Sequence changes in an antibody Fv modelled against cutinase

The target is a cutinase from Aspergillus: MGASGGPKMAELVQTALKQCPDTKVVLGGYSQGAMVVHNADKKLESGQVVGAVTFGDPFKAQKPSNIDQFKTFCASGDPVCLDGGNFMAHLSYGSNAKEAAQFLAQAAGF

Starting Fv, with each chain numbered sequentially: VH: QVQLVQSGAEVRKPGASVKVSCKASGDTFTIIILSWVRQAPGQGLEWMGGILLVKGTANYAQAFQGRVTITANESTSTAYMELSSLRSEDTAIYYCARLEIEELGFEYWGAGTLVTVSS VL: DIQMTQSPSTLSASIGDRVTITCRASEGIYDSLAWYQQKPGKAPKLLIYKASNLQSGAPSRFSGSGSGTDFTLTISSLQPDDFATYYCQQFNNYRLTFGGGTKLEIK

Here is the predicted structure of the unmutated complex.
Amino acid sequence: MGASGGPKMAELVQTALKQCPDTKVVLGGYSQGAMVVHNADKKLESGQVVGAVTFGDPFKAQKPSNIDQFKTFCASGDPVCLDGGNFMAHLSYGSNAKEAAQFLAQAAGF
Amino acid sequence: QVQLVQSGAEVRKPGASVKVSCKASGDTFTIIILSWVRQAPGQGLEWMGGILLVKGTANYAQAFQGRVTITANESTSTAYMELSSLRSEDTAIYYCARLEIEELGFEYWGAGTLVTVSS
Amino acid sequence: DIQMTQSPSTLSASIGDRVTITCRASEGIYDSLAWYQQKPGKAPKLLIYKASNLQSGAPSRFSGSGSGTDFTLTISSLQPDDFATYYCQQFNNYRLTFGGGTKLEIK
Repeated sequence: MGASGGPKMAELVQTALKQCPDTKVVLGGYSQGAMVVHNADKKLESGQVVGAVTFGDPFKAQKPSNIDQFKTFCASGDPVCLDGGNFMAHLSYGSNAKEAAQFLAQAAGF
Repeated sequence: QVQLVQSGAEVRKPGASVKVSCKASGDTFTIIILSWVRQAPGQGLEWMGGILLVKGTANYAQAFQGRVTITANESTSTAYMELSSLRSEDTAIYYCARLEIEELGFEYWGAGTLVTVSS
Repeated sequence: DIQMTQSPSTLSASIGDRVTITCRASEGIYDSLAWYQQKPGKAPKLLIYKASNLQSGAPSRFSGSGSGTDFTLTISSLQPDDFATYYCQQFNNYRLTFGGGTKLEIK
């Protein structure tokens, strides 16, 4: 998951597209998983992933260059994606699941 | 395997400063806060401050604001705590501790650094 | 800063007793509370996180409960290894605070 998580995620995307060329791939990541999404982006080619969402993302200001549609959720007070002091904000992203799913569905053409 | 290795014991005179280090080993691709917690002889635990390694942002307990500075070198996975204007009541064991933001608890602790302030 | 008040400050108990230690926060902290055990000359050891979750490797006789402002650590049947000082700590905000500690002594 650490330094190898991003490259591994990109490899899995590329394997899935090789096996199923018509599939639409989206990514999601929370906290450390958001960092994995950004690191995977560095190894992706444009168009391989049609959309991504991140939550509590320490790198939210760094738009992925190879992912067409990107949305980030950062709760007020979250110390990880903002400089806030409310650790509970970092644990609050369950309420964003519906909106995140709608965004990803739209990115995949649904 | 996470380990926190702290610098050795220090002796200082009142009015001086001390700088203590804490080197983290193990998983480095995580969102962690390295914190400093002190314990004076016969007393309880006192959180002094911490640093979010991925962003380099530090926060301090109100009681230490203005006297404590916490910095980090991400390339060496090392945090530093400097306490200035030392007084005899600053004599304590200074622990570093690792908090993974999602766990909400200090699972890993250093062995502590004894700082003695005496005239 | 959020004040954490532990009670009692000292507790005497016998092997086999059920022991209860309390911690009160000065404001609501949801379930953002941890419990630690500390023996003399040693660093604290995490026992409970998020108020009620037993840390891996901690004995099952330890349990935590509570939310909001009132929290409890329970030892169901006290063992010799449990004589130590126990601390609660809030993680509701970045300015973390510990309770004053409860020293558990042999009766």

All structures and binding outcomes here are predictions, with no measured affinity behind them.

Round 1. The changes are heavy K55->R, light N93->R and light Y94->F. Heavy K55 forms a salt bridge with target D83 and hydrogen bonds to the target backbone at V80 and L82. Light N93 grazes target G85 and F87, while light Y94 packs on both and on P79. The design comes out ahead in the prediction and becomes the reference. Heavy R55 keeps the salt bridge and packs on target V80 and L82, and the light contacts persist. Arginine's broad charged tip may suit this loop, but its share of the gain is unknown.

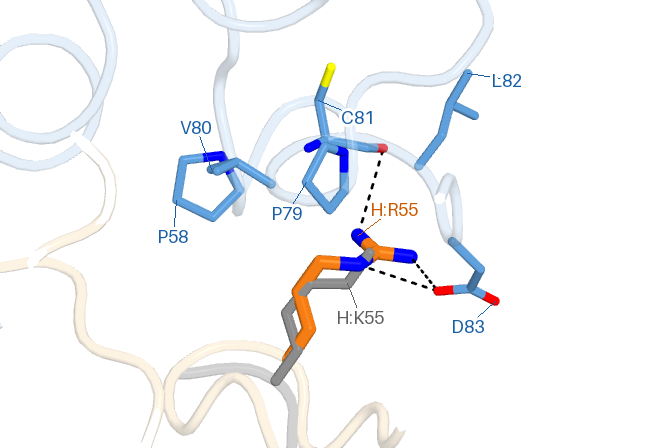
Heavy K55->R beside target V80, L82 and D83, with the old side chain gray, the new one orange and target residues blue. Each close-up shows one of several predicted models, with close polar atoms joined by dashes; the text follows the consensus of the predictions, so the two can differ.

Round 2. Heavy F29->G removes a ring lying against target M1, G2, Q32, M35 and V36. It comes with light F91->A, N92->T and L96->F, all at positions that brush target F87. The predicted effect is positive, and all four carry forward. Light F96 now packs on target F87, light T92 bonds to that residue's backbone, and heavy I31 gains a backbone hydrogen bond to target Q32. A closer fit around target F87 plausibly outweighs the lost packing.

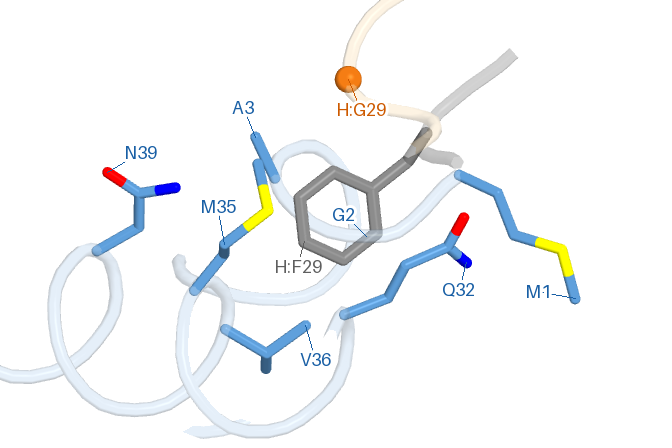
Heavy F29->G near target G2, Q32, M35 and V36.

Round 3. Heavy G29->P, heavy I101->V and light F94->V are combined. Heavy G29 skims target M1, G2 and Q32, heavy I101 packs on target V80 and F87, and light F94 covers target G85 and F87. This design is predicted to bind worse. Light V94 keeps those contacts, but heavy V101 trades target V80 for H90, and heavy I31 loses its bond to target Q32. Shorter side chains or a stiffer loop could be responsible.

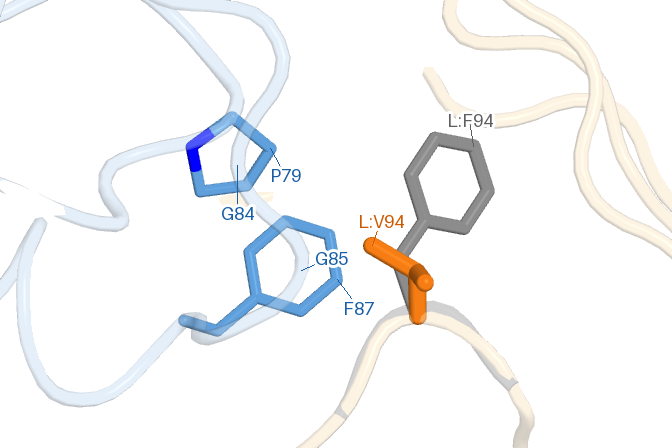
Light F94->V beside target P79, G85 and F87.

Round 4. Heavy R55->W replaces the arginine that pairs with target D83 and lies along target V80, C81 and L82. The design falls far behind in the prediction. The tryptophan packs on target P58 and bonds to the V80 backbone, but the salt bridge is gone. Bulk apparently cannot substitute for charge here.

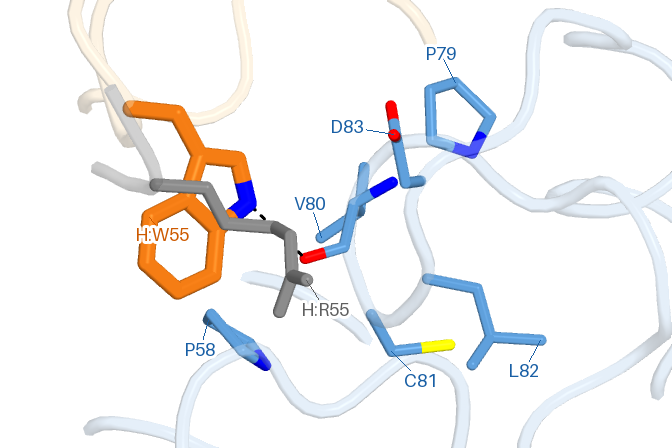
Heavy R55->W with target P58, V80 and D83.

Round 5. This round tests heavy L52->I, T57->S and L104->P with light R93->Y. Heavy L104 packs on target F87, while the others only graze the target loop from P79 to F87. Predicted binding is about level, so the reference stays. Heavy I52 gains packing on target P79 and light Y93 on target N86, whereas heavy P104 loses contact. Gains and losses may cancel.

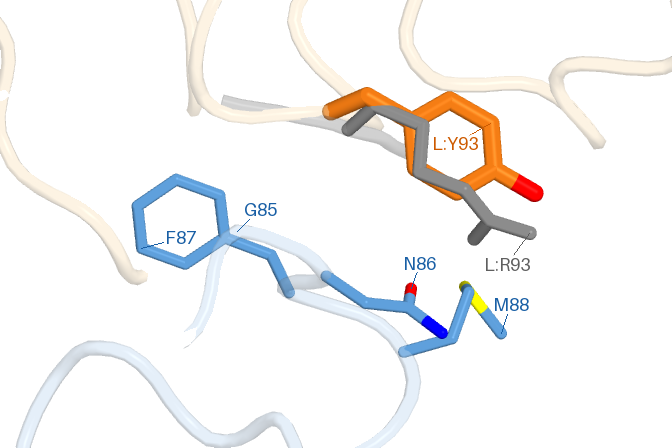
Light R93->Y near target G85, N86 and F87.

Round 6. Heavy R55->T and I101->L alter the partners of target D83 and of V80 and F87, respectively. Light S32->W and R93->H replace residues that lightly touch target M88 and G85 to F87. The predicted effect is strongly negative. Light W32 packs on target F87, M88 and L91, but heavy T55 reaches only target P58, and heavy L101 leaves target V80. The missing salt bridge is a likely contributor.

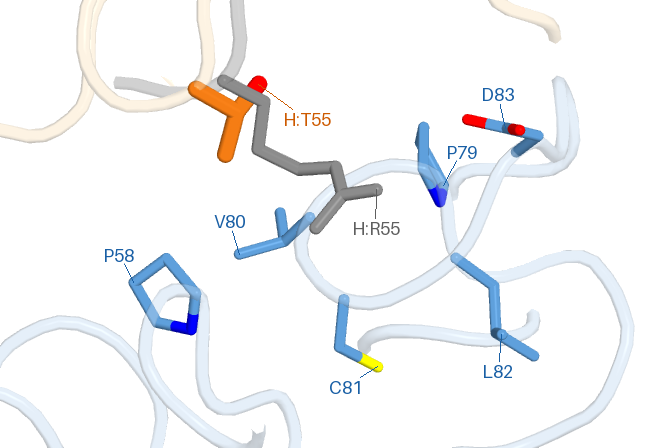
Heavy R55->T with target P58, V80 and D83.

Round 7. The changes are heavy T30->G and L34->I with light T92->N and F94->W. Heavy T30 rests on target Q32, and heavy L34 has no stable contact. Light T92 and F94 bond to the target backbone at F87 and G85. The result comes out behind in the prediction. Both light backbone bonds survive, but packing on target Q32 and M88 is lost at the changed positions, which may explain the decline.

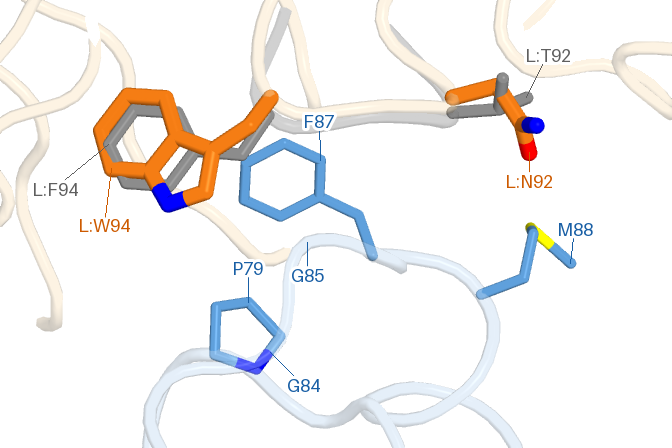
Light F94->W and T92->N beside target G85, F87 and M88.

Round 8. Heavy T57->A, light Y30->H and light F94->D change residues that respectively graze target D83, pack on M88, and cover G85 and F87. The design is predicted to bind much worse. Light H30 still meets target M88, and heavy A57 loses contact. Light D94 keeps the backbone bond to target G85 but no longer packs on F87. A carboxylate probably suits that nonpolar surface poorly.

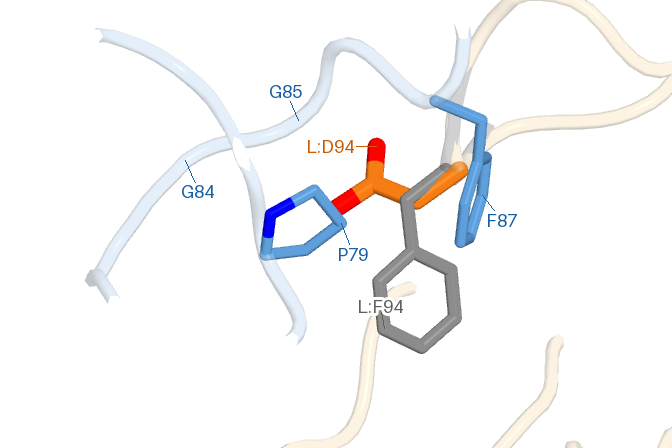
Light F94->D beside target G85 and F87.

Round 9. Heavy G29->V, near target M1, G2 and Q32, joins light A91->I and R93->Y, both in slight contact with target F87. Here the predicted effect is negative. Light Y93 packs on target N86, but heavy I31 and R55 lose their hydrogen bonds to target Q32 and C81. The added branched side chains may shift the fit.

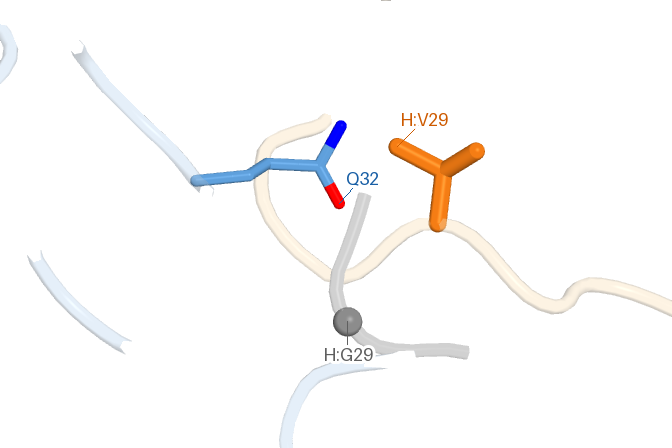
Heavy G29->V near target Q32, with the old binder laid onto the new pose.

Round 10. Heavy T28->D, G29->A and L52->Y are made with light R93->K. The old residues have only glancing contacts: heavy T28 and G29 with the target's N-terminus, heavy L52 with target P79 and V80, and light R93 with target G85 to F87. The prediction puts this design far behind. No reliable bound arrangement emerges, so contacts cannot explain the loss.

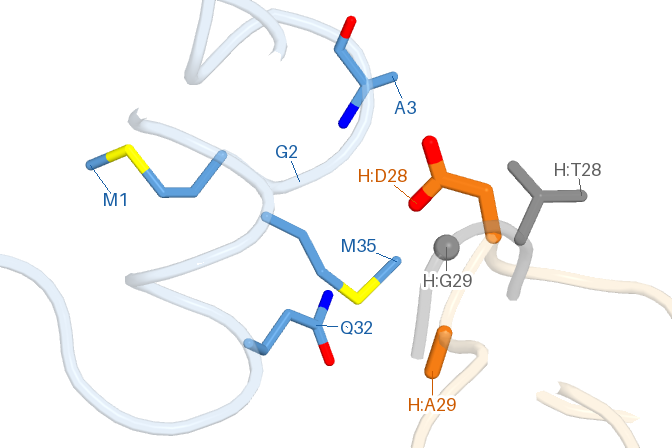
Heavy G29->A and T28->D near target M1, G2 and Q32.

Round 11. Heavy G29->R, again near the target's N-terminus, accompanies heavy L104->I and light Y30->F, which replace residues packed on target F87 and M88. The combination is predicted to bind worse. Light F30 preserves its contact, but heavy I104 leaves the target. Heavy I31 loses its bond to target Q32, as it does with proline or valine at heavy 29, hinting that glycine helps this loop settle.

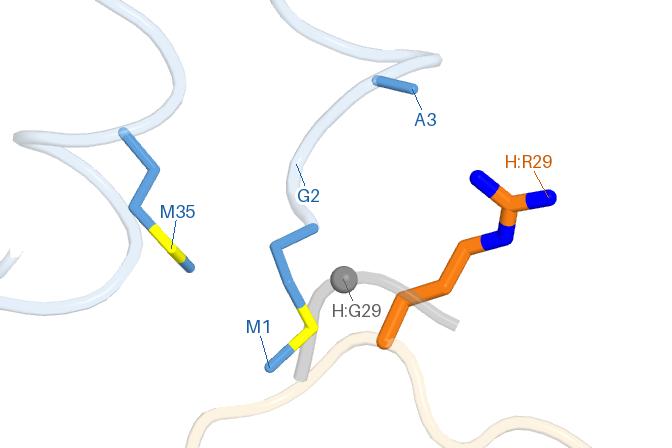
Heavy G29->R near target M1, G2 and M35.

Round 12. Heavy I101->Y enlarges the side chain that spans target V80 and F87. A large negative effect is predicted. The tyrosine adds contacts with target P79 and H90 and bonds to the F87 backbone, yet heavy I31 and R55 lose their hydrogen bonds to target Q32 and C81. The ring may be too large, gaining contacts at its neighbours' expense.

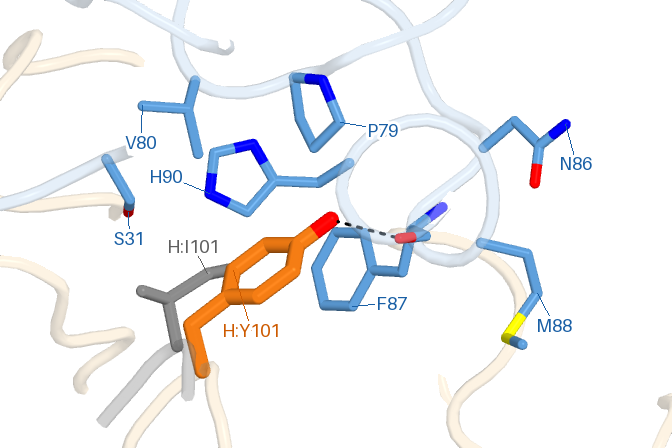
Heavy I101->Y among target P79, V80, F87 and H90.

Round 13. Heavy I31->Q replaces a residue nestled among target S31, Q32, M35, P58 and V80. This variant comes out far behind in the prediction. The glutamine hydrogen-bonds to target S31 but retains packing only on V80. A polar bond seems poor compensation for emptying a largely nonpolar pocket.

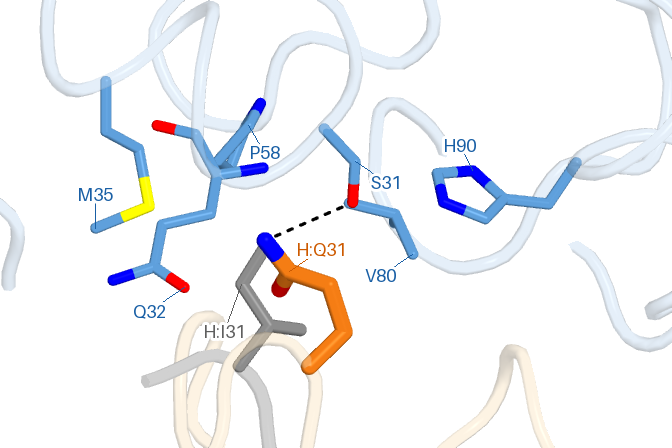
Heavy I31->Q among target S31, Q32, M35, P58 and V80.

Round 14. Heavy G29->N, R55->Y and I101->E alter the slight contact with target Q32, the salt bridge to D83, and the packing on V80 and F87. Predicted binding is far worse. The model finds no dependable placement on the target. Removing a positive charge and putting an acid at a hydrophobic site are both plausible causes.

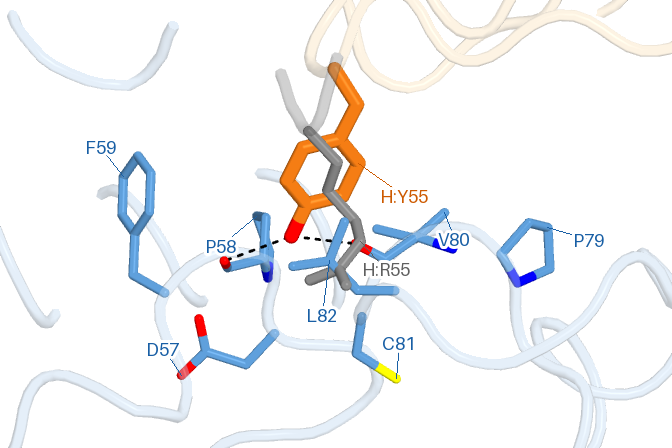
Heavy R55->Y near target P58, V80 and L82.

Round 15. Heavy R55->I puts a branched hydrocarbon in place of the partner of target V80 to D83. The predicted effect is sharply negative. The isoleucine packs only on target P58. As with tryptophan, this single change suggests that the position needs a long, positively charged side chain.

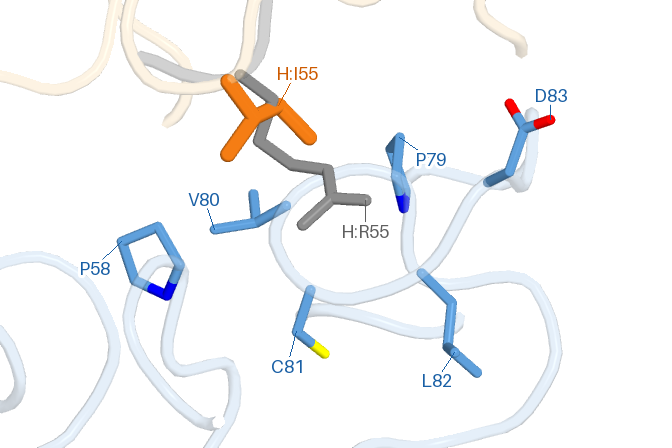
Heavy R55->I with target P58, V80 and D83.

Round 16. Heavy T30->N exchanges one small polar residue for another against target Q32. The prediction is essentially unchanged, and the reference is kept. The asparagine makes the same contact, so either side chain appears adequate.

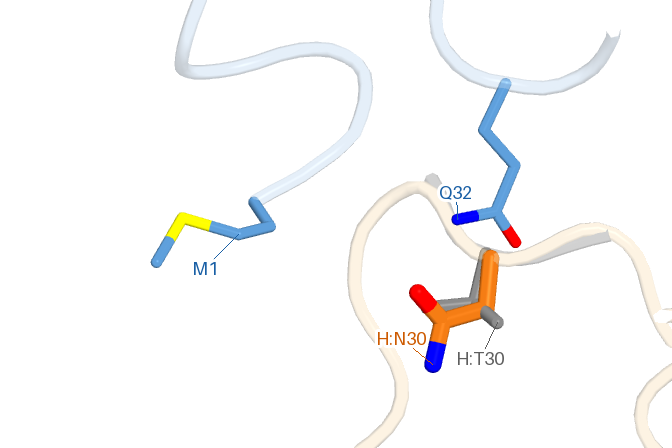
Heavy T30->N beside target M1 and Q32.

Round 17. Light S32->L replaces a serine that just reaches target M88. The design is predicted to bind better and becomes the reference. The leucine packs on target M88 and L91, although light T92 gives up its M88 contact. Covering these two nonpolar helix residues probably accounts for the gain.

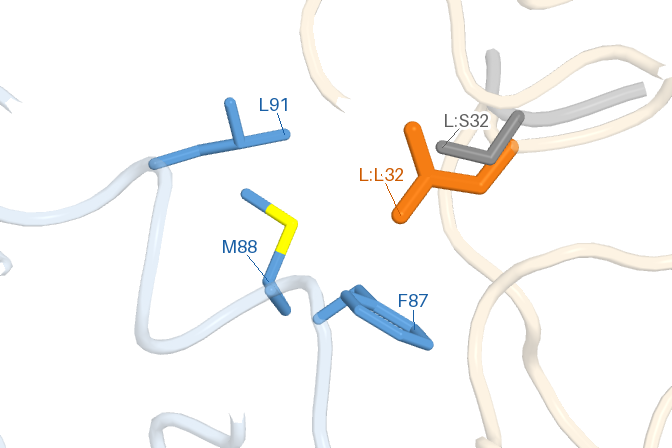
Light S32->L beside target F87, M88 and L91.

Round 18. Heavy T28->S, L52->I and R55->L are combined with light T92->Y. Heavy T28 and L52 graze the target's N-terminus and P79, respectively, heavy R55 pairs with target D83, and light T92 bonds to the target F87 backbone. The design comes out behind in the prediction. Light Y92 adds packing on target N86 and M88, and heavy I52 on target P79. Heavy L55 packs on target P58 and V80 but cannot form the salt bridge, the likeliest cost.

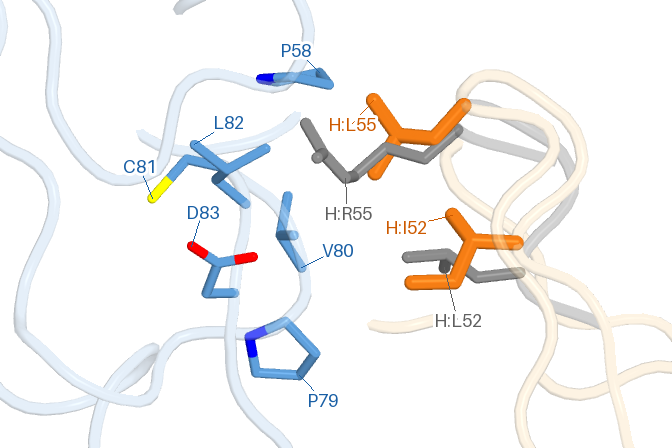
Heavy R55->L and L52->I near target P58, P79, V80 and D83.

The best design is that of round 17, carrying heavy F29->G and K55->R with light S32->L, F91->A, N92->T, N93->R, Y94->F and L96->F. It is predicted to bind far better than the start, with moderate confidence in the modelled interface.

Final sequence: VH: QVQLVQSGAEVRKPGASVKVSCKASGDTGTIIILSWVRQAPGQGLEWMGGILLVRGTANYAQAFQGRVTITANESTSTAYMELSSLRSEDTAIYYCARLEIEELGFEYWGAGTLVTVSS VL: DIQMTQSPSTLSASIGDRVTITCRASEGIYDLLAWYQQKPGKAPKLLIYKASNLQSGAPSRFSGSGSGTDFTLTISSLQPDDFATYYCQQATRFRFTFGGGTKLEIK

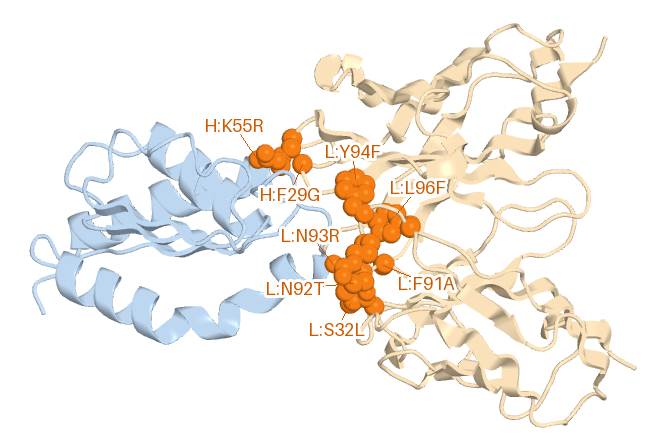
The final complex, with the target pale blue, the binder pale orange and side chains that differ from the start as orange spheres.

For this target, the predictions favor a long positive side chain at heavy 55, with arginine reaching target D83. They favor isoleucine at heavy 31, in the pocket by target M35 and P58, and at heavy 101, across target V80 and F87. Leucine at light 32 suits target M88 and L91. Nonpolar residues at heavy 33 and 104 and light 94 and 96 surround target F87, while light 92 and 94 supply backbone hydrogen bonds. Glycine at heavy 29 is favored more tentatively, since it was never varied alone. The predictions argue against a neutral residue at heavy 55, glutamine at heavy 31, a bulky ring at heavy 101 and, less certainly, acidic side chains against target F87.